# Editing a nanobody against an Arcella intermedia glutaredoxin domain

The target was a glutaredoxin domain-containing protein from Arcella intermedia, and the sequence used may be one domain of it.

Target sequence: MTSPDSFIQETLNAHPVVVFSKSWCGYCTRVKGLFTKIGVTYHDVDLEKVSNGSGIQQTLKKMTGQSTVPSVWIGKKFVGGCDDTHRLHSNGKLKELLQNAQVSSNL

Starting nanobody (VHH, 117 residues): QVQLQESGGGLVQPGGSLRLSCAASGSVSSDDFMGWYRQAPGKQREPVAISDDPDFRRYAEPVKGRFTISRDNAQNKVYLQMNSLKPEDTAVYYCWLEREGEPERSWGQGTQVTVSS

Here is the predicted structure of the unmutated complex.
């Protein structure tokens, strides 16, 4: 049984773009839609399907101060939620984050 | 501080139709998600449909092709058109509102839908 801390670190190490989400979260679907639209491959972690999803969410809150989903991570750095990600997209900073993480996109 | 009020439930025969309505009082952004959950007796509350403005719509598998969600942002209302109703659609239908950054959804009081001969 992997601890929440270990699970998060392993996931972030393995995937340059990670979205921690829940299945019927509208904002989770919206931010995933943005990544699909701009051609970004992302790894989705459904907190309702993984072992100890509540523990993982609590750990993400301790790490970031954000208790809600989506929790968006690029290059192991916390980006924020859906609004945060869209804001970075609209001001051009999302492109920079993706490039710094060596992530292909249509941007 | 948003209050949600459902209406349009009732008794209908199998194959029939109903249209549910939900009115939100208070401030609701067009970017917020509104939708419907339902709860049958002895079962957990389950999702039915979700919508935002401008174009996102998602339906649970058991209702695809039979139910249609629509939204009137000018009146802060969401609707659920339910066609080809089946006895297994019998449930209390709850309107809900999801706003980003809020850990809890806002819920209505529910409206009973009963599909029976």
């Amino acid at each position: 049984m992997t601890s929440p801390d270990s699970f998060i670190q392993e996931t972030l190490n393995a995937h340059p773009v990670v979205v921690f989400s829940k299945s019927w979260c509208g904002y989770c679907t919206r931010v995933k839609g943005l990544f699909t639209k701009i051609g970004v491959t992302y790894h989705d972690v459904d907190l309702e399907k993984v072992s100890n999803g509540s523990g993982i969410q609590q750990t993400l809150k301790k790490m970031t101060g954000q208790s809600t989903v989506p929790s968006v991570w690029i290059g192991k750095k916390f980006v924020g939620g859906c609004d945060d990600t869209h804001r970075l997209h609209s001001n051009g900073k999302l492109k920079e984050l993706l490039q710094n993480a060596q992530v292909s996109s249509n941007l | 501080q948003v209050q949600l009020q459902e209406s349009g439930g009732g008794l209908v025969q199998p194959g029939g139709s109903l249209r549910l309505s939900c009115a939100a009082s208070g401030s609701v952004s067009s970017d917020d998600f509104m939708g419907w959950y339902r709860q049958a007796p002895g079962k957990q509350r389950e999702p039915v449909a979700i919508s935002d403005d401008p174009d996102f719509r998602r339906y649970a598998e058991p209702v695809k092709g039979r139910f249609t969600i629509s939204r009137d942002n000018a009146q802060n209302k969401v609707y659920l058109q339910m066609n080809s109703l089946k006895p297994e659609d019998t449930a209390v239908y709850y309107c809900w509102l999801e706003r980003e950054g809020e850990p809890e959804r806002s819920w209505g009081q529910g409206t009973q839908v009963t599909v029976s001969s």

Residues are numbered sequentially along each chain, not by an antibody scheme. The site on the target ran from loop residues S23, W24 and C25 into a helix carrying G26, Y27, T29 and R30. Beside these lay loop residues S67, T68, P70 and G81, and helical residues C82 and D83.

All structures and binding changes described here came from computational prediction, and none was measured experimentally. Each candidate was made from the best design so far, beginning with the starting nanobody.

## Candidate 1: F33→Y/R99→W

The binder's F33, in CDR1, rested against target G26, Y27 and R30, while R99, in CDR3, only grazed target Y27. Replacing them with tyrosine and tryptophan was predicted to weaken binding, and the pair was dropped. No reliable binding pose emerged. The added bulk may have crowded the area around target Y27, but neither edit could be blamed individually.

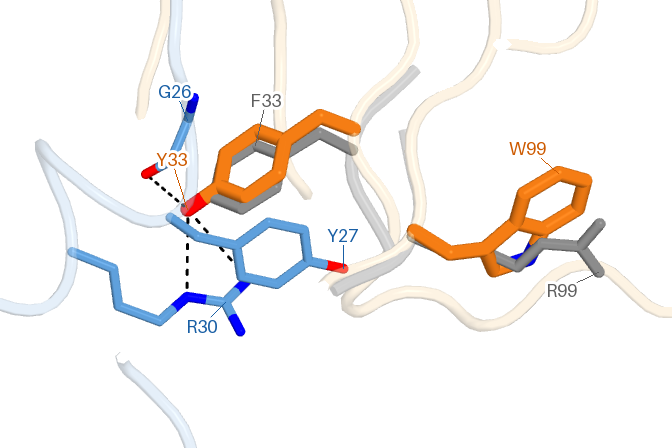
F33→Y/R99→W beside target G26, Y27 and R30, with old side chains in gray, new ones in orange and target residues in blue. These views use one predicted model apiece and draw its polar contacts as dashes; the text goes by what most predictions agree on, which may be fewer bonds.

## Candidate 2: D32→N

In CDR1, the binder's D32 formed a hydrogen bond with target Y27. With asparagine, its neutral counterpart, the modelled interaction got stronger, and this became the best design so far.

N32 made only marginal contact with target Y27, but neighbouring binder D31 traded a backbone hydrogen bond to target R30 for a salt bridge. Removing one of two adjacent negative charges may have let the other pair better with the arginine.

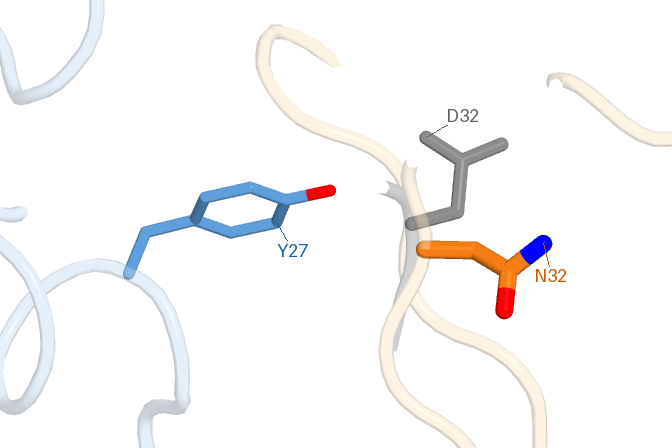
D32→N shown with target Y27.

## Candidate 3: I50→D

The binder's I50, in CDR2, lay against target W24. Aspartate here made the modelled interaction weaker, so isoleucine stayed. D50 still touched the tryptophan, which suggested a problem with the kind of contact: a carboxylate gives up favorable interactions with water to sit against a largely nonpolar ring.

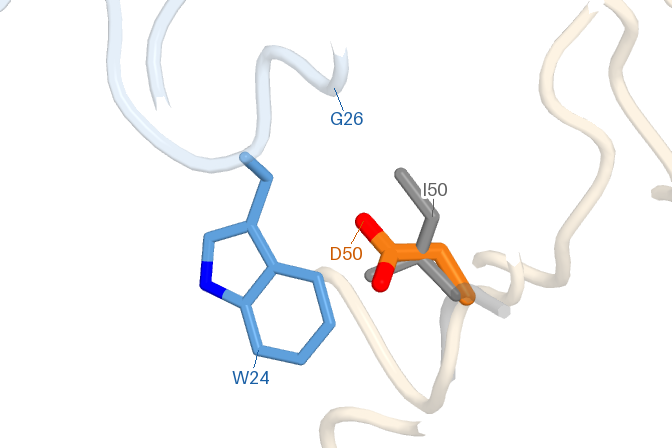
I50→D beside target W24 and G26.

## Candidate 4: F33→N

This edit put a small, neutral amide in place of the binder ring that contacted target G26, Y27 and R30. Predicted binding weakened sharply, and the edit was discarded. The nanobody could not be placed with confidence. Asparagine probably gave up the ring's packing without supplying a strong interaction in return.

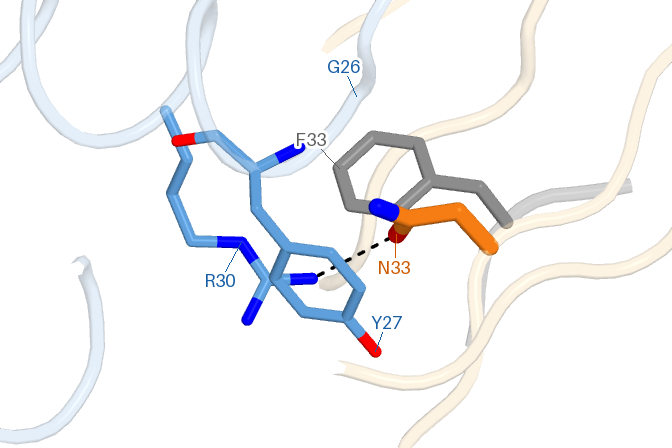
F33→N with target G26, Y27 and R30.

## Candidate 5: E100→Y/P103→D

Both edits fell in CDR3. The binder's E100 made a backbone hydrogen bond to target Y27, packed against Y27, C82 and D83, and hydrogen-bonded to the backbone of the last two. Binder P103 just brushed target T68.

Together the edits were predicted to weaken binding, and neither was kept. There was no dependable pose to inspect. Losing the glutamate's hydrogen bonds or the proline's restraint on the loop could each have contributed.

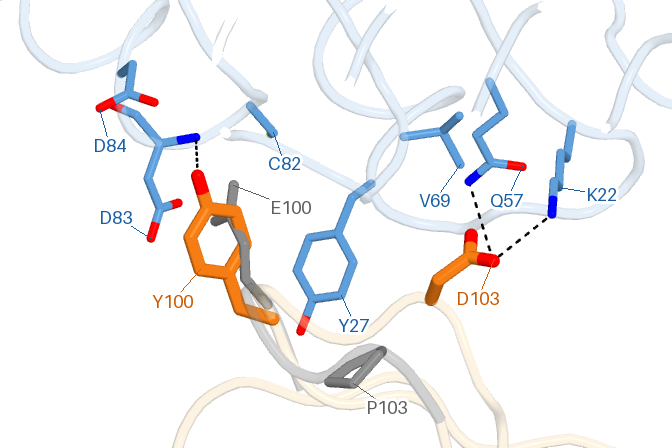
E100→Y/P103→D among target residues including Y27, V69, C82 and D83.

## Candidate 6: N32→D/D53→G

The binder's N32, in light contact with target Y27, went back to aspartate. Its D53, a CDR2 residue with no consistent target contact, became glycine. The modelled interaction got weaker, leaving the best design so far unchanged.

D32 recovered its hydrogen bond to target Y27, while binder D31 fell back from a salt bridge to a backbone hydrogen bond with target R30. This mirrored candidate 2 and fitted a preference for asparagine at position 32, though the glycine may also have mattered.

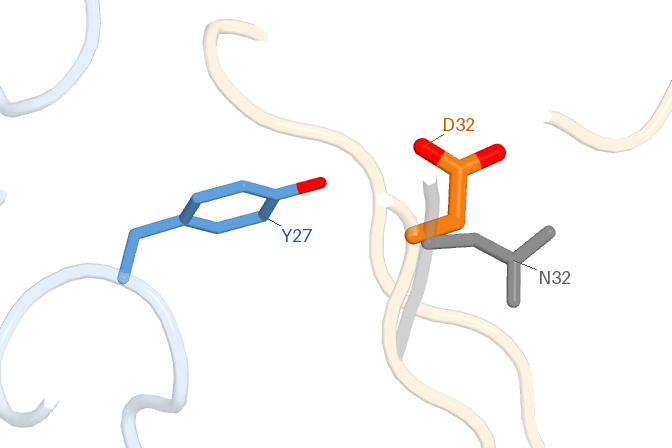
The N32→D edit next to target Y27.

## Candidate 7: E100→Y

Here tyrosine alone replaced the binder glutamate that linked target Y27 with the backbone of C82 and D83. The result was a much weaker modelled interaction, and E100 was retained.

No trustworthy pose was found. Backbone amides at the start of a helix often hold a carboxylate well, and target C82 and D83 may offer such a spot. That would explain why glutamate suited it despite the nearby negative charge of D83, and why a bulky, neutral ring did not.

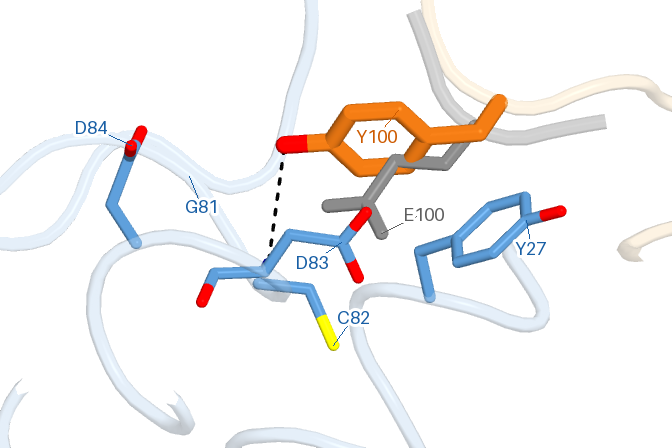
E100→Y with target Y27, G81, C82, D83 and D84.

## Candidate 8: P54→G/R58→K

In the binder's CDR2, P54 had no lasting contact with the target, whereas R58 hydrogen-bonded to the backbone of target S23 and leaned on W24. Glycine and lysine at these positions were predicted to strengthen binding, and both were carried forward.

K58 kept the arginine's contacts and G54 made no steady ones, so the contacts did not explain the gain. A more flexible loop or a slimmer cation might have helped, but the edits were not tested separately.

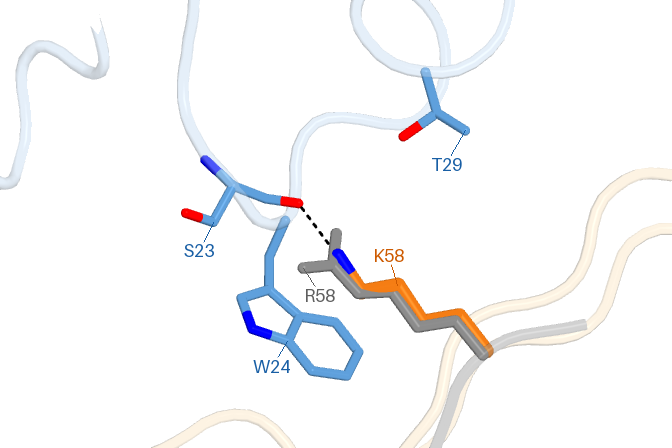
The R58→K edit near target S23, W24 and T29.

## Candidate 9: S29→D

The binder's S29 sat in CDR1 without any persistent target contact. Changing it to aspartate left predicted binding about the same, and serine was kept. D29 did not engage the target either, so the added charge was probably too far away to matter.

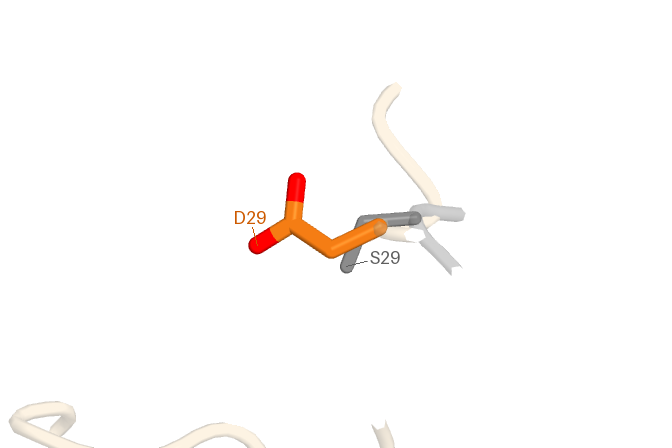
S29→D, with no target residue close enough to be drawn.

## Candidate 10: F33→D

Aspartate replaced the binder's F33, which still lay across target G26, Y27 and R30. The modelled interaction got much stronger, making this the best design so far.

D33 stayed against target Y27 and formed a salt bridge with R30. Binder D52 gained packing against target R30, and binder F56 against G26 and R30. Meanwhile, binder D31 lost its salt bridge to R30 but was no longer close to the like charge of target D83.

Asparagine is almost the same size and had fared badly here, albeit before the CDR2 edits. The negative charge was therefore the likely reason that losing the ring paid off this time.

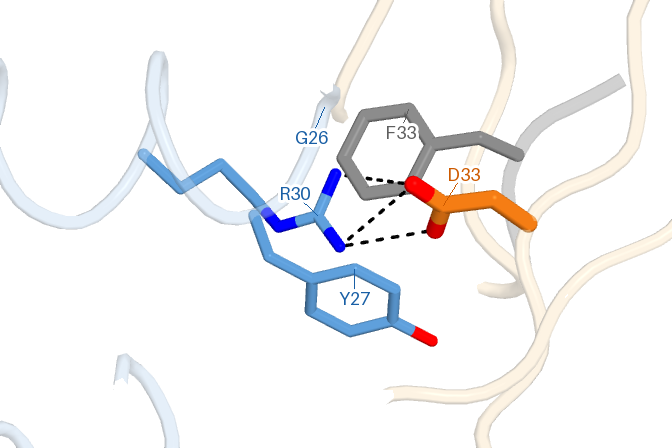
F33→D beside target G26, Y27 and R30.

## Candidate 11: R99→L/E100→S

The binder's R99 skimmed target Y27. Its E100 now touched target G81 as well as Y27, C82 and D83, with its hydrogen bonds intact. Substituting leucine and serine was predicted to weaken binding greatly, and the candidate was set aside.

The pose became uncertain. Serine is uncharged and probably too short to reach the backbone that glutamate had bound, although an effect of the leucine could not be excluded.

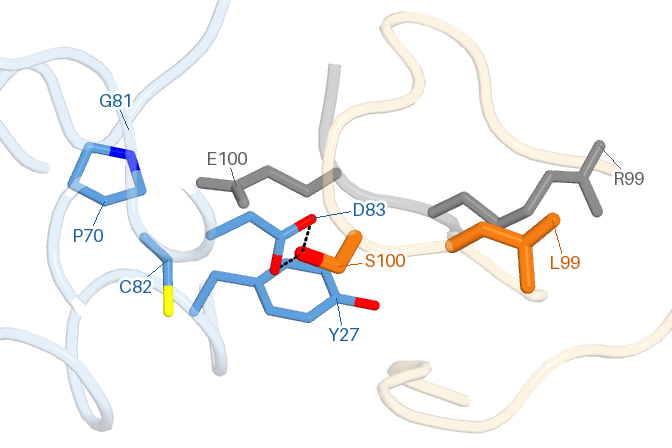
R99→L/E100→S with target Y27, P70, G81, C82 and D83.

## Candidate 12: E98→W/E100→Y

Large aromatics replaced two CDR3 glutamates: E98, which rested on target Y27, and E100, which reached from Y27 to target C82 and D83. The modelled interaction became far weaker, so both glutamates stayed. No convincing arrangement of the complex was obtained. E100→Y had been very costly alone and could account for this result, leaving the tryptophan's effect unknown.

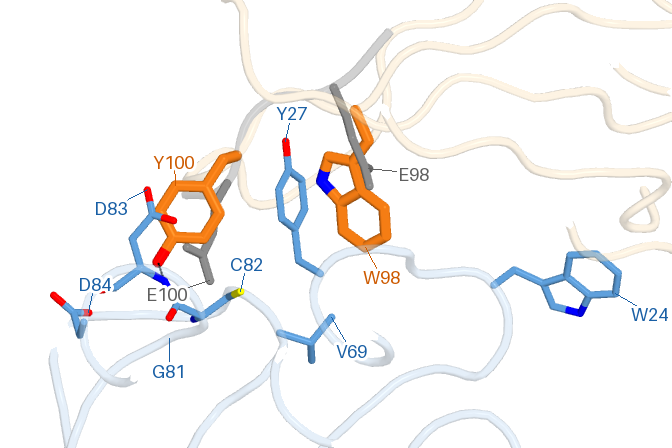
E98→W/E100→Y among target residues including W24, Y27, C82 and D83.

## Candidate 13: F56→R

The binder's F56, in CDR2, covered G26, T29 and R30 on the target helix. With arginine in its place, predicted binding was much weaker, and the edit was not kept. New contacts could not be assigned reliably. The edit plausibly both removed aromatic packing and brought a positive charge close to target R30.

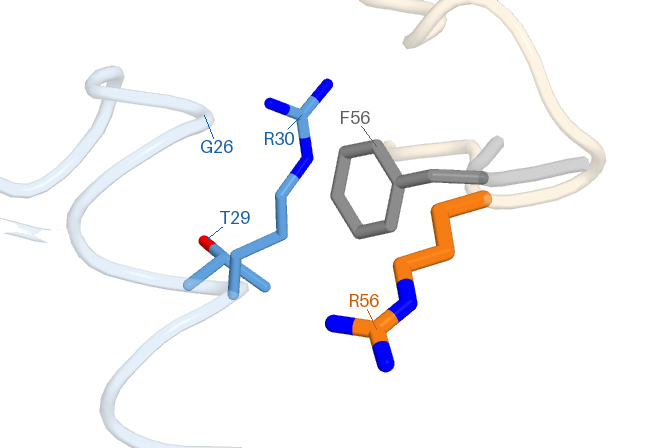
F56→R next to target G26, T29 and R30.

## Candidate 14: D31→L/D33→P

In the binder's CDR1, D31 made a backbone hydrogen bond to target Y27, while D33 touched Y27 and formed a salt bridge with target R30. Exchanging them for leucine and proline weakened the modelled interaction substantially, and both aspartates remained.

L31 made only glancing contact with target Y27 and R30, and P33 sat against G26 and Y27 with no salt bridge. Binder D52 also lost its packing and salt bridge with R30, and binder F56 lost contact with G26. Binder E98 gained backbone-mediated hydrogen bonds with target G26 and Y27, but these apparently could not compensate. Stripping R30 of its acidic partners was the likeliest cause, though the share of each edit was unresolved.

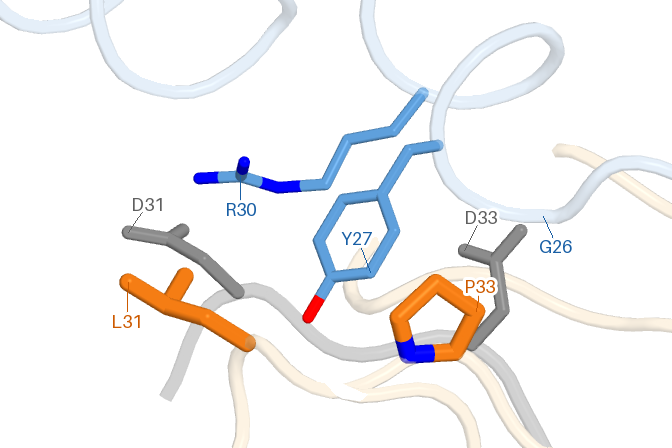
D31→L/D33→P with target G26, Y27 and R30, the old binder laid onto the new pose.

## Candidate 15: P103→V

The binder's P103, in CDR3, only lightly touched target S67 and T68. Valine there was predicted to weaken binding severely, so proline was retained. The candidate had no well-defined pose, and such faint original contacts did not explain the loss. Proline may have held CDR3 in a shape that positioned binder E100, which would also fit candidate 5.

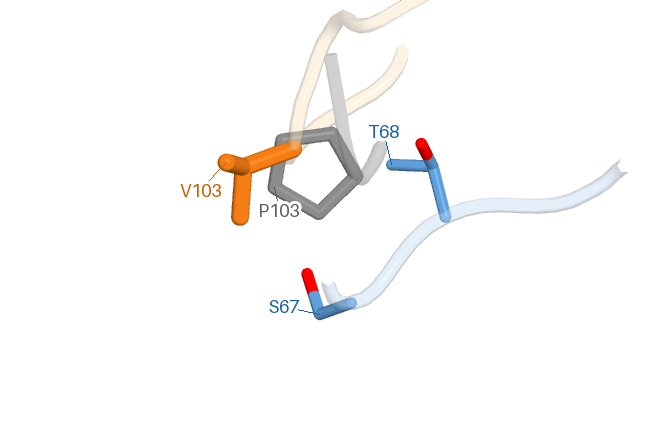
P103→V near target S67 and T68.

## Candidate 16: D52→M

The binder's D52, in CDR2, lay against target R30 and formed a salt bridge with it. Methionine gave a far weaker modelled interaction and was not adopted. Its placement was too uncertain for contacts to be read. A neutral side chain cannot replace the charge pairing, which suggested that binder D33 alone was not a sufficient partner for R30.

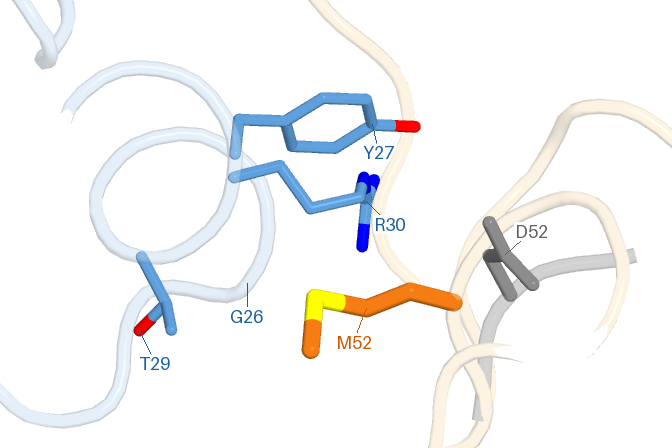
D52→M with target G26, Y27, T29 and R30, the variant laid onto the earlier design's pose.

## Final design: D32→N/F33→D/P54→G/R58→K

Candidate 10 was the best overall, combining its own edit with those of candidates 2 and 8. It was predicted to bind much more strongly than the starting nanobody, with moderate confidence in the modelled interface.

Final sequence: QVQLQESGGGLVQPGGSLRLSCAASGSVSSDNDMGWYRQAPGKQREPVAISDDGDFRKYAEPVKGRFTISRDNAQNKVYLQMNSLKPEDTAVYYCWLEREGEPERSWGQGTQVTVSS

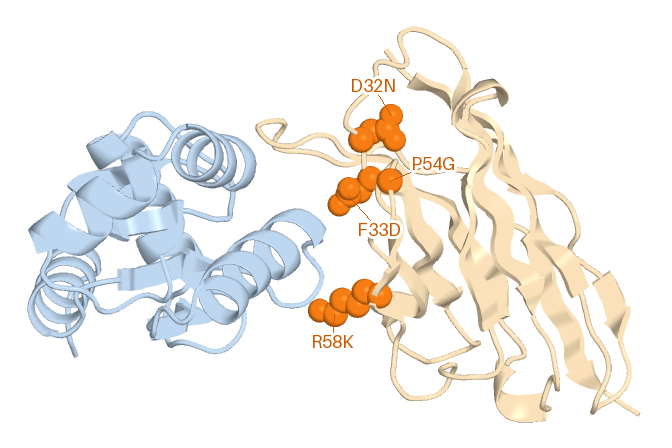
The whole final complex, with the target in pale blue, the binder in pale orange and the side chains that differ from the start as orange spheres.

## What this target wants from a binder

The predictions favored acidic partners for target R30, supplied by aspartates at binder positions 33 and 52, with the aromatic F56 against the same helix. They also favored glutamate at binder position 100, reaching past target Y27 to the backbone of C82 and D83. Binder D31 and E98 made further contacts with Y27.

Around target W24, nonpolar isoleucine was preferred to aspartate at binder position 50. Binder P47, A60 and K58 also packed against this tryptophan, and R105 hydrogen-bonded to its backbone. In the final design, K58 also hydrogen-bonded to target T29 and the backbone of S23, although its benefit was seen only together with G54. Binder residues with little direct contact mattered too, with neutral asparagine favored at 32 and proline at 103.

The predictions argued against a charge at binder position 50, arginine at 56, neutral replacements for the acids at 33, 52 and 100, and the loss of proline at 103.